Edits to an antibody Fv against a DUF6508 protein

The target is a DUF6508 domain-containing protein from Bacillales, and the sequence used may be one domain of it. Its site is made of helices and adjoining loops, with aromatic and aliphatic side chains among polar and charged ones. The binder is an antibody Fv with a heavy chain (HC) and a light chain (LC).

Target sequence: MEFRKALTETRFLIVFNWLDWLNEHEIYKDTGKDIITPIRNADMDTLRKLMTSYIRGDRFNEGLFIAVMKNGTVEAILKRVKELQG

Starting Fv: VH: EVQLVQSGAEVKKPGASVKVSCKASGYISKVYFLSWVRQAPGQRLEWMGYINSWIDKIKYNEKFTGRVTITRDTSASTAYMELSSLRSEDTAVYYCARRIPVYKDDEDYLREYWGQGTLVTVSS VL: DIQMTQSPSSLSASVGDRVTITCRASQDIYDRLNWYQQKPGKAPKLLLYYADNLESGVPSRFSGSGSGTDYTLTISSLQPEDFATYFCQQDHGGSITFGGGTKVEIK

Structure prediction before any mutation:
Amino acid sequence: MEFRKALTETRFLIVFNWLDWLNEHEIYKDTGKDIITPIRNADMDTLRKLMTSYIRGDRFNEGLFIAVMKNGTVEAILKRVKELQG
Amino acid sequence: EVQLVQSGAEVKKPGASVKVSCKASGYISKVYFLSWVRQAPGQRLEWMGYINSWIDKIKYNEKFTGRVTITRDTSASTAYMELSSLRSEDTAVYYCARRIPVYKDDEDYLREYWGQGTLVTVSS
Amino acid sequence: DIQMTQSPSSLSASVGDRVTITCRASQDIYDRLNWYQQKPGKAPKLLLYYADNLESGVPSRFSGSGSGTDYTLTISSLQPEDFATYFCQQDHGGSITFGGGTKVEIK
Repeated sequence: MEFRKALTETRFLIVFNWLDWLNEHEIYKDTGKDIITPIRNADMDTLRKLMTSYIRGDRFNEGLFIAVMKNGTVEAILKRVKELQG
Repeated sequence: EVQLVQSGAEVKKPGASVKVSCKASGYISKVYFLSWVRQAPGQRLEWMGYINSWIDKIKYNEKFTGRVTITRDTSASTAYMELSSLRSEDTAVYYCARRIPVYKDDEDYLREYWGQGTLVTVSS
Repeated sequence: DIQMTQSPSSLSASVGDRVTITCRASQDIYDRLNWYQQKPGKAPKLLLYYADNLESGVPSRFSGSGSGTDYTLTISSLQPEDFATYFCQQDHGGSITFGGGTKVEIK
């Protein structure tokens, strides 16, 4: 909950059709594929879209966000965000 | 529209296994959550586990861990639930349910579709 | 496990009556509470999700309220087709628990 508040307060999350985006960009779905490498090369817009997708999708199954926190996906996103800000 | 069709009723003996299928047809989002739920006669619904299609993760109700296996064949749009070491108290109707988010006008809506149910009878 | 206690277990009402069904969770579930209708021999049908959001195609006489541990399903004017068993269901924390159900019988 507090992590979600931080995302809102920094305006990191964006308004867009996250479902269409995920269906069109299968490389960012963790279906047994390596999504860490694409994240390491992603631009800021892609990172914001991906994080938005996890936050919105978690409303339909709360285990989603916990899983992407535990498997290192969120950490990779944050690391890349830090790289792009520096 | 999305439809979920389950395999037919089964009669099993104690100690056997049963594998129930759940085939989806119609528009199939690649982002969905599929649950397996059962209902014994006169009892409440009992969750067995789910698949998160997005991260290809399966979570089981601890009461069934060790006896239940949930799998899927994405090319056939079919999920499976296998329950082993059957007992008479496993007699129930088994359902699959697919939960799909829908986006419209910056709002997220839930749509949920249920299979017709599969009666599994365990008797000696 | 989060326990869901549902009351009453059954009730009888007339067409046009206001019907209220309650669910209590053993801990805060942060509005992650769904309501289902089930008729004999049929799969459950989702009525409301996230405490008070009406599912597509569900009549507006159904509404939900509550927060924290206490949630309510209300049918503002009972219709003949509403006799059924109603279940609440929570999905907080990645697990799923159902209430025991409320059988609504029409007098």

Binder residues always carry HC or LC, and unprefixed residues are the target's. Numbering is sequential along each chain and follows no antibody scheme. All structures, and all judgments of stronger, weaker or unchanged binding, come from computation rather than measurement.

In the starting model, CDR-H1 lies against L19, L22, N23, E26, F60 and N61. In CDR-H2, HC W54 packs among W18, L22, K29, S53, Y54 and L64. CDR-H3 covers V15 to L19, R56 and F60, while the LC meets D58, R59 and E62. Each mutant is built on and compared with the baseline, the best design so far.

Mutant 1. HC Y103L and HC D108W, both in CDR-H3, are combined with LC Y50G in CDR-L2. HC Y103 hydrogen-bonds to the F16 backbone and packs on F16 to L19 and R56. HC D108 forms a hydrogen bond with W18 and a salt bridge with R56, and LC Y50 grazes R59. The mutant ranks lower. It cannot be placed reliably on the target, so its contacts are unknown, though losing polar anchors is a plausible cause.

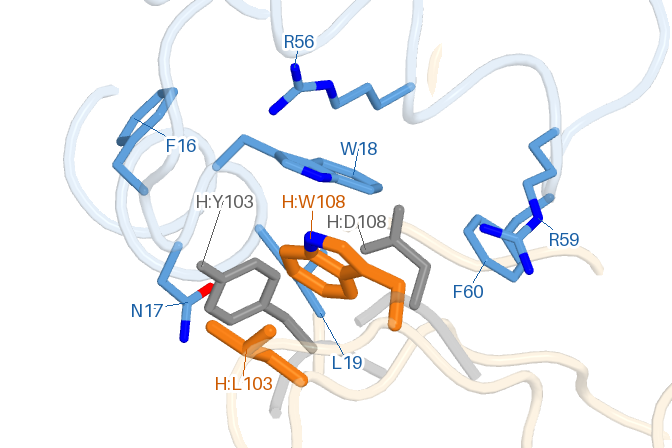
HC D108W and HC Y103L near F16, W18, R56 and F60, with old side chains in gray, new ones in orange and target residues in blue. In every panel, a dashed line is a polar contact in that particular model; the discussion ignores those that don't recur across predictions.

Mutant 2. HC P101I replaces a CDR-H3 proline resting on W18, L19 and F60. Computed binding stays about level. Isoleucine meets the same residues, suggesting that either nonpolar side chain suits this patch. Nearby, HC N52 takes over from HC Y50 in hydrogen-bonding to N61.

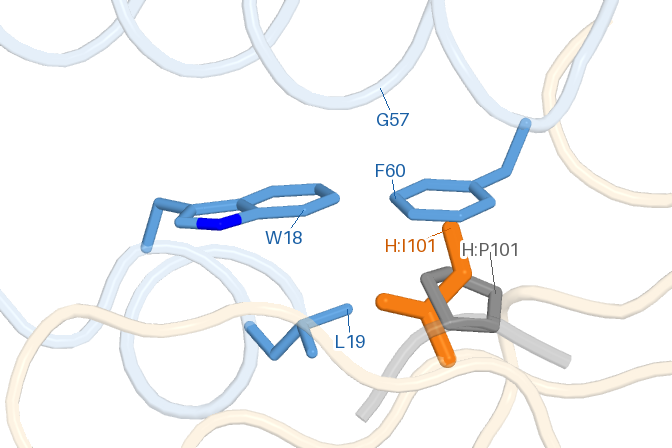
HC P101I with W18, L19 and F60.

Mutant 3. HC K57L changes a CDR-H2 lysine that only brushes A67. The modelled interface improves, and this mutant becomes the baseline. Leucine is just as loosely engaged with A67, while HC K30 shifts its packing from E26 to K29 and HC I55 leaves D30. Removing a charge near a nonpolar surface may be favorable, but the contacts do not explain the gain.

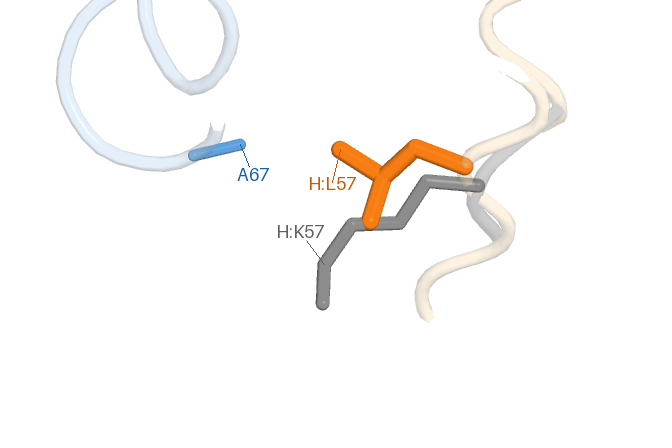
HC K57L beside A67.

Mutant 4. HC F33D in CDR-H1 is paired with HC S53K in CDR-H2. The phenylalanine packs on F60 and N61, and the serine lies at the edge of D30. Computed binding goes down. The aspartate hardly reaches F60 or N61, and the lysine finds no stable partner. Lost packing could be responsible, although the edits are not separated.

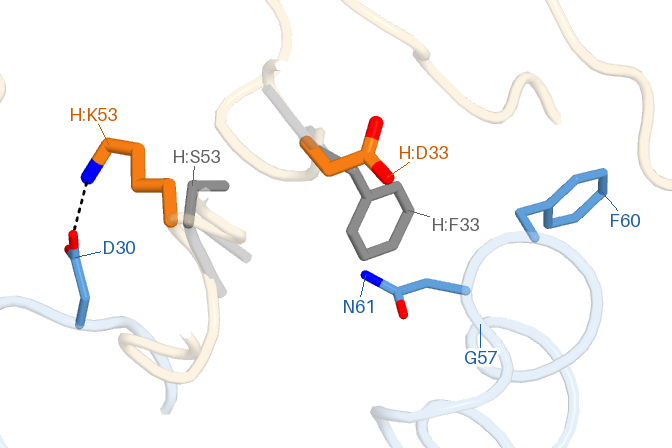
HC F33D and HC S53K with D30, F60 and N61.

Mutant 5. The edits are HC N52M in CDR-H2 and HC D106F and HC L110F in CDR-H3. HC N52 skims N61 and L64, HC D106 packs on V15 and forms hydrogen and ionic bonds with R56, and HC L110 rests on F60. The rank is essentially unchanged. The methionine packs on G63 and L64, and the phenylalanines keep V15 and F60, but HC F106 loses the bonds to R56. New packing may offset lost polar contacts.

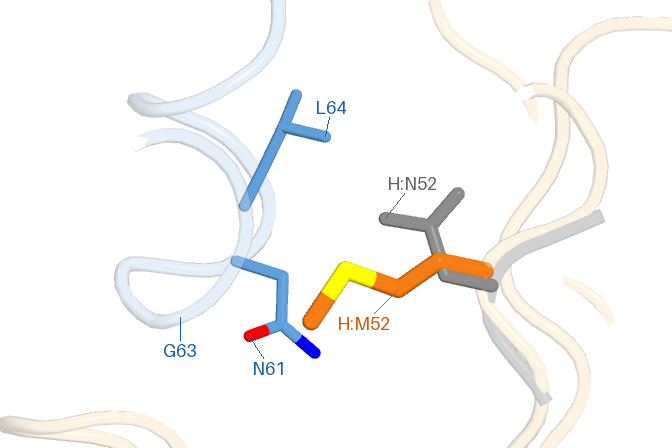
HC N52M with N61, G63 and L64.

Mutant 6. HC P101I is now made on the baseline carrying HC K57L, where the proline still contacts W18, L19 and F60. The edit is expected neither to help nor to hurt. Isoleucine again reproduces that packing, consistent with a position that tolerates both shapes.

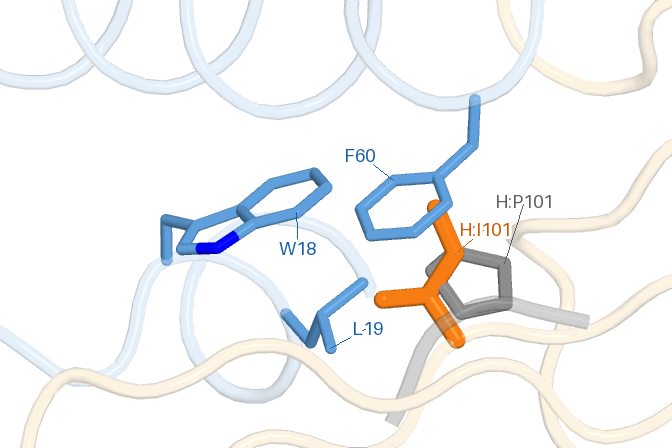
HC P101I against W18, L19 and F60.

Mutant 7. HC I55V shortens a CDR-H2 side chain that packs on L64. The modelled interface holds steady. Valine contacts Y54 and V68 as well as L64, and HC D56 gains a backbone hydrogen bond with D30. The smaller residue appears to fit this hydrophobic patch, but its wider contacts bring no clear predicted benefit.

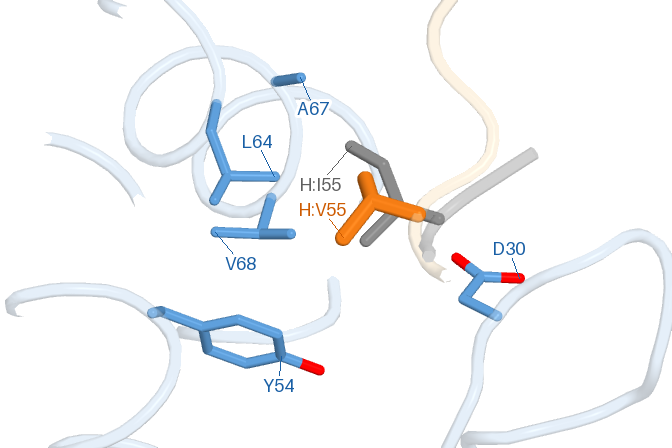
HC I55V with Y54, L64 and V68.

Mutant 8. LC R32K alters a CDR-L1 arginine that hydrogen-bonds to the D58 and R59 backbones and forms salt bridges with D58 and E62. The mutant ranks about the same. Lysine keeps only the E62 salt bridge, while LC Y50 gains a hydrogen bond to the R59 backbone. The retained charge and this substitute bond may be enough.

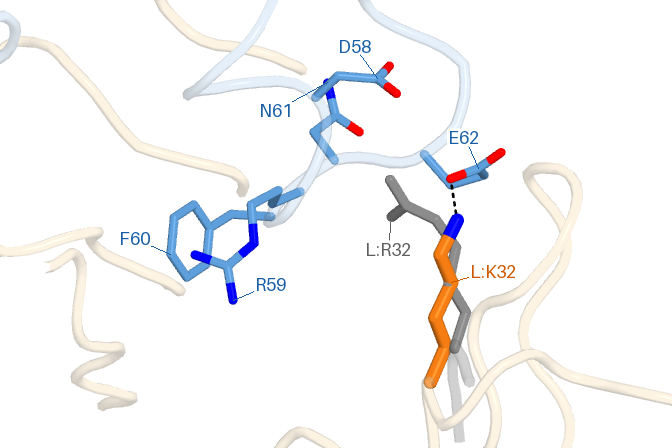
LC R32K with D58, R59 and E62.

Mutant 9. HC S53W is combined with HC V102D in CDR-H3. The original residues make only glancing contact, with D30 and L19 respectively. Computed binding changes little. Tryptophan has no lasting contact with the target and aspartate stays marginal to L19, so both positions probably lie outside the core interface.

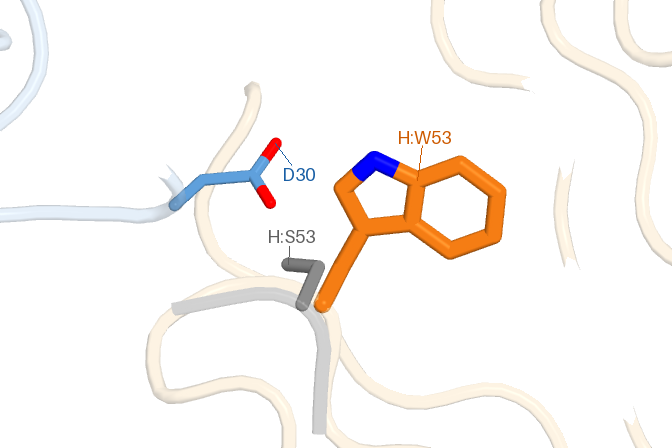
HC S53W near D30.

Mutant 10. HC V31R and HC Y32G change neighbors in CDR-H1. The valine packs on L19 and L22, whereas the tyrosine has no consistent target contact. The modelled interface deteriorates. Arginine leaves the leucines and lies against the like-charged K29, and HC W54 loses S53 and Y54. Charge repulsion and lost packing are likely costs, and glycine may also loosen the loop.

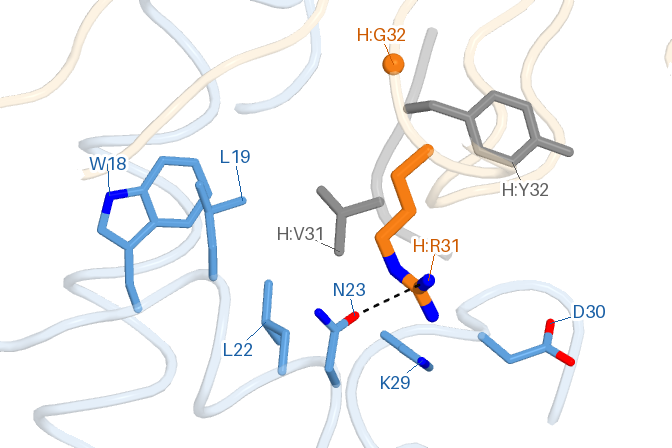
HC V31R and HC Y32G with L19, L22 and K29.

Mutant 11. HC Y109I and HC L110I alter CDR-H3 beside F60, which the tyrosine grazes and the leucine packs against. The ranking hardly moves. Each isoleucine relates to F60 as its predecessor does, although HC Y103 loses its hydrogen bond to F16. Nonpolar contact seems to matter more here than exact shape.

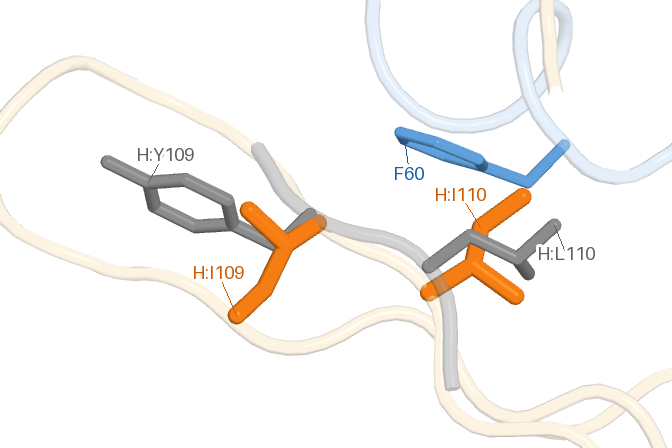
HC L110I and HC Y109I beside F60.

Mutant 12. This mutant carries HC Y32A, HC Y103L and HC D108Y. HC Y32 has no regular partner, HC Y103 engages F16, N17 and W18, and HC D108 bonds to W18 and R56. Together the edits are expected to hurt. The alanine just reaches N61, and the leucine retains only a faint contact with N17. The new tyrosine packs on W18, L19 and F60 without the aspartate's polar bonds, and HC D106 loses its backbone hydrogen bond to R56. Packing apparently fails to make up for this disrupted network.

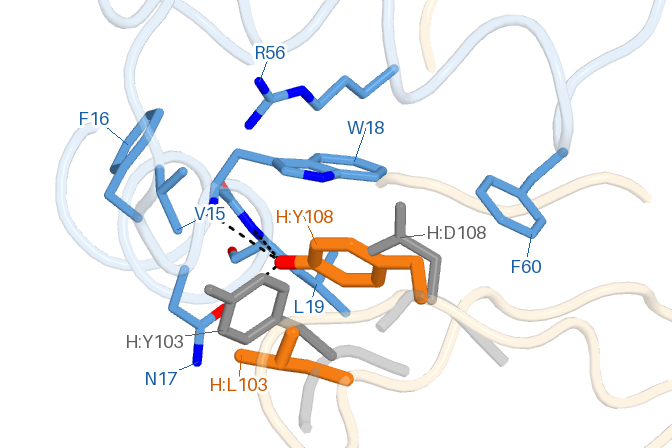
HC D108Y and HC Y103L with F16, N17, W18, R56 and F60.

Mutant 13. HC Y50T in CDR-H2 joins HC D108W and LC Y50D. HC Y50 packs on and hydrogen-bonds to N61, HC D108 links W18 and R56, and LC Y50 packs on R59. Computed binding goes down. The LC aspartate gains a salt bridge with R59, and tryptophan covers N17 to L19 and F60. However, the polar bonds of HC Y50 and HC D108 disappear, and HC Y103 loses F16. Those losses probably outweigh the gains.

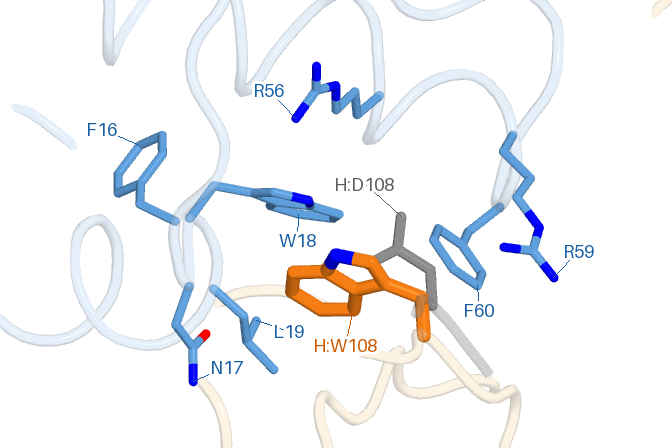
HC D108W with W18, L19, R56 and F60.

Mutant 14. HC V31Y is made with HC Y103N, replacing the residue that packs on L19 and L22 and the one that spans F16 to W18. The pair ranks lower. HC Y31 keeps both leucines, adds N23 and K29, and hydrogen-bonds to the L22 backbone. HC N103 bonds to the W18 backbone but gives up F16. Losing F16 may be the cost, or the bulkier HC Y31 may disturb CDR-H2, where HC W54 loses S53 and HC I55 loses L64.

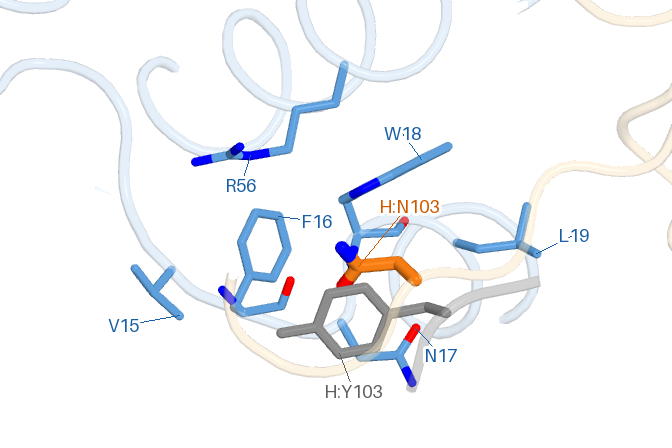
HC Y103N with F16, N17 and W18.

Mutant 15. HC V31P, HC Y50N and HC Y103V replace residues that contact L19 and L22, N61, and F16 to W18, respectively. The modelled interface deteriorates. Proline keeps only L19, asparagine makes no dependable contact, and valine holds N17 and W18 without F16. Each edit removes an interaction, so any of them could contribute.

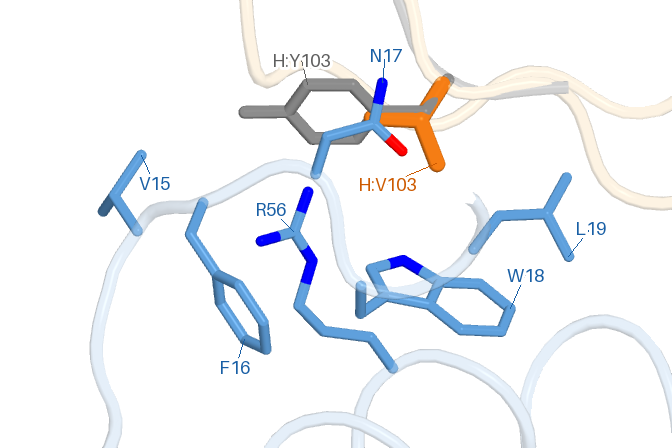
HC Y103V with F16, N17 and W18.

Mutant 16. HC F33R, HC I55V and HC L110M are made together. The phenylalanine packs on F60 and N61, the isoleucine on L64 and the leucine on F60. Computed binding goes up by a large margin, and all three edits enter the baseline. Arginine keeps N61, valine contacts Y54, L64 and V68, and methionine keeps F60. HC L57 now packs on L64, and HC S29 hydrogen-bonds to N23. A better overall fit is plausible, but these modest changes do not fully explain so large a gain. HC I55V is neutral alone, pointing to the other edits or to the combination.

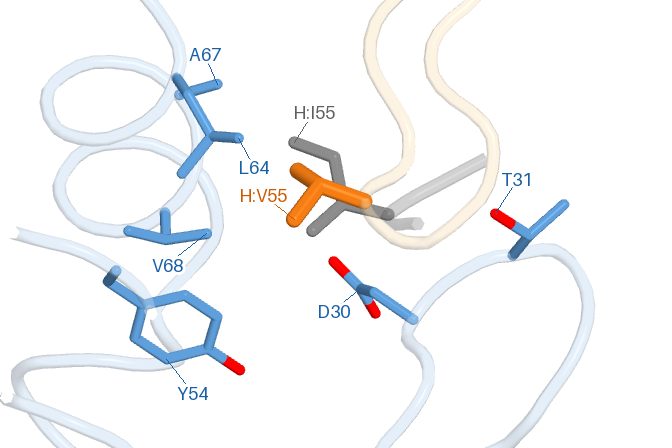
HC I55V with Y54, L64 and V68.

Mutant 17. LC D91N removes the charge from a CDR-L3 residue in slight contact with E62. The edit is expected to hurt. Asparagine packs on E62, but HC Y50 trades its N61 contacts for a hydrogen bond to the E62 backbone, and HC S29 loses its bond to N23. Although removing an acid near E62 looks favorable, the aspartate may help to position the surrounding loops.

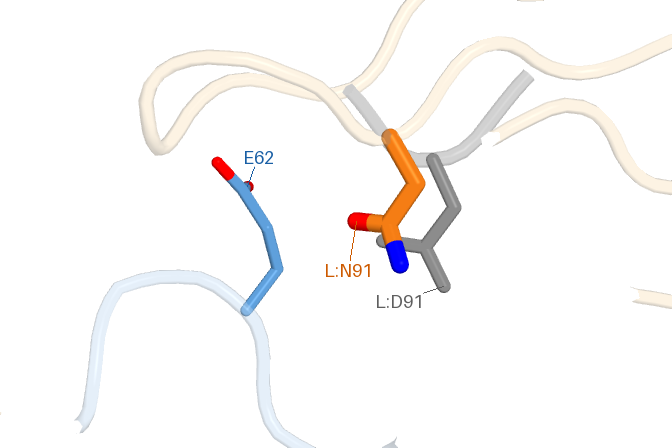
LC D91N beside E62.

Mutant 18. HC R99M and HC P101I both lie in CDR-H3. In this baseline the arginine only skims F60, and the proline packs on W18, L19 and F60. The mutant ranks higher and becomes the baseline. Methionine packs on F60 and isoleucine keeps the proline's partners, while HC Y103 loses contact with L19. Because HC P101I is neutral on earlier baselines, added nonpolar contact from HC R99M is the likelier cause, though that edit is not tested alone.

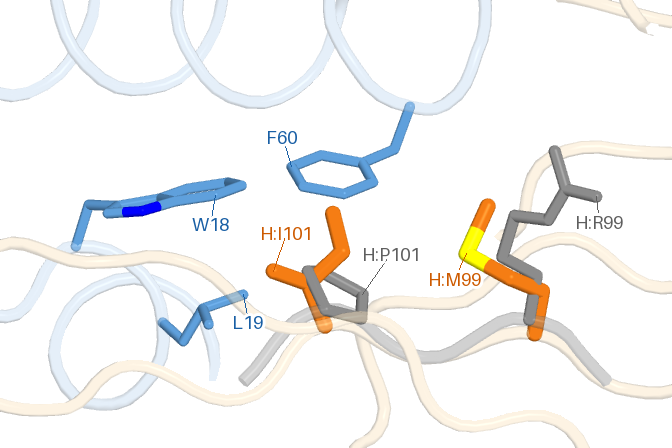
HC P101I and HC R99M with W18, L19 and F60.

Mutant 18 is the best design overall. It carries HC F33R, HC I55V, HC K57L, HC R99M, HC P101I and HC L110M, with the LC unchanged. It ranks far higher than the starting Fv, and its interface is predicted with confidence.

Final Fv: VH: EVQLVQSGAEVKKPGASVKVSCKASGYISKVYRLSWVRQAPGQRLEWMGYINSWVDLIKYNEKFTGRVTITRDTSASTAYMELSSLRSEDTAVYYCARMIIVYKDDEDYMREYWGQGTLVTVSS VL: DIQMTQSPSSLSASVGDRVTITCRASQDIYDRLNWYQQKPGKAPKLLLYYADNLESGVPSRFSGSGSGTDYTLTISSLQPEDFATYFCQQDHGGSITFGGGTKVEIK

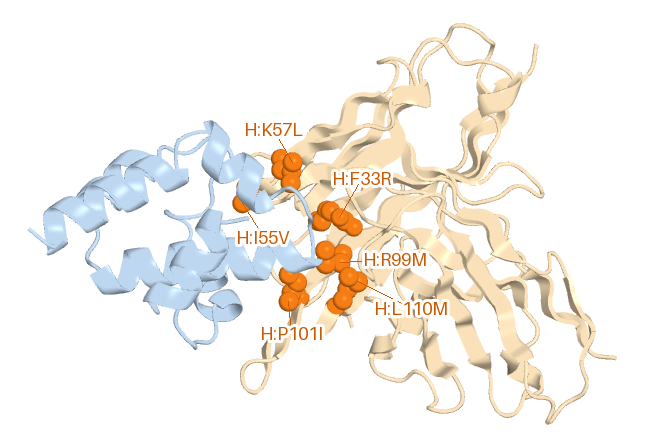
The final complex, with the target in pale blue, the binder in pale orange and side chains that differ from the start as orange spheres.

The predictions favor nonpolar side chains on the target's hydrophobic patches. HC M99, HC I101 and HC M110 cover F60, with HC I101 also reaching W18 and L19. HC V31 meets L19 and L22, and HC V55 and HC L57 meet the surface around L64. HC W54 packs broadly between these regions, though it is never varied. Shape appears flexible at HC positions 55, 101 and 110.

Around this packing, the predictions favor specific polar partners: HC Y103 for the F16 backbone, an acid at HC position 108 for W18 and R56, HC Y50 for N61, and arginine or lysine at LC position 32 for E62. At HC position 33, the long phenylalanine and arginine both pack on N61, whereas aspartate falls short.

The predictions disfavor aromatic replacements for HC D108, smaller residues at HC Y103 or HC Y50, and replacing HC V31, including with a positive charge beside K29. These cautions all rest on combined edits, and only LC D91N is shown to lower computed binding on its own. Added contacts are not favored when they come at the expense of the established polar bonds to F16, W18 and N61.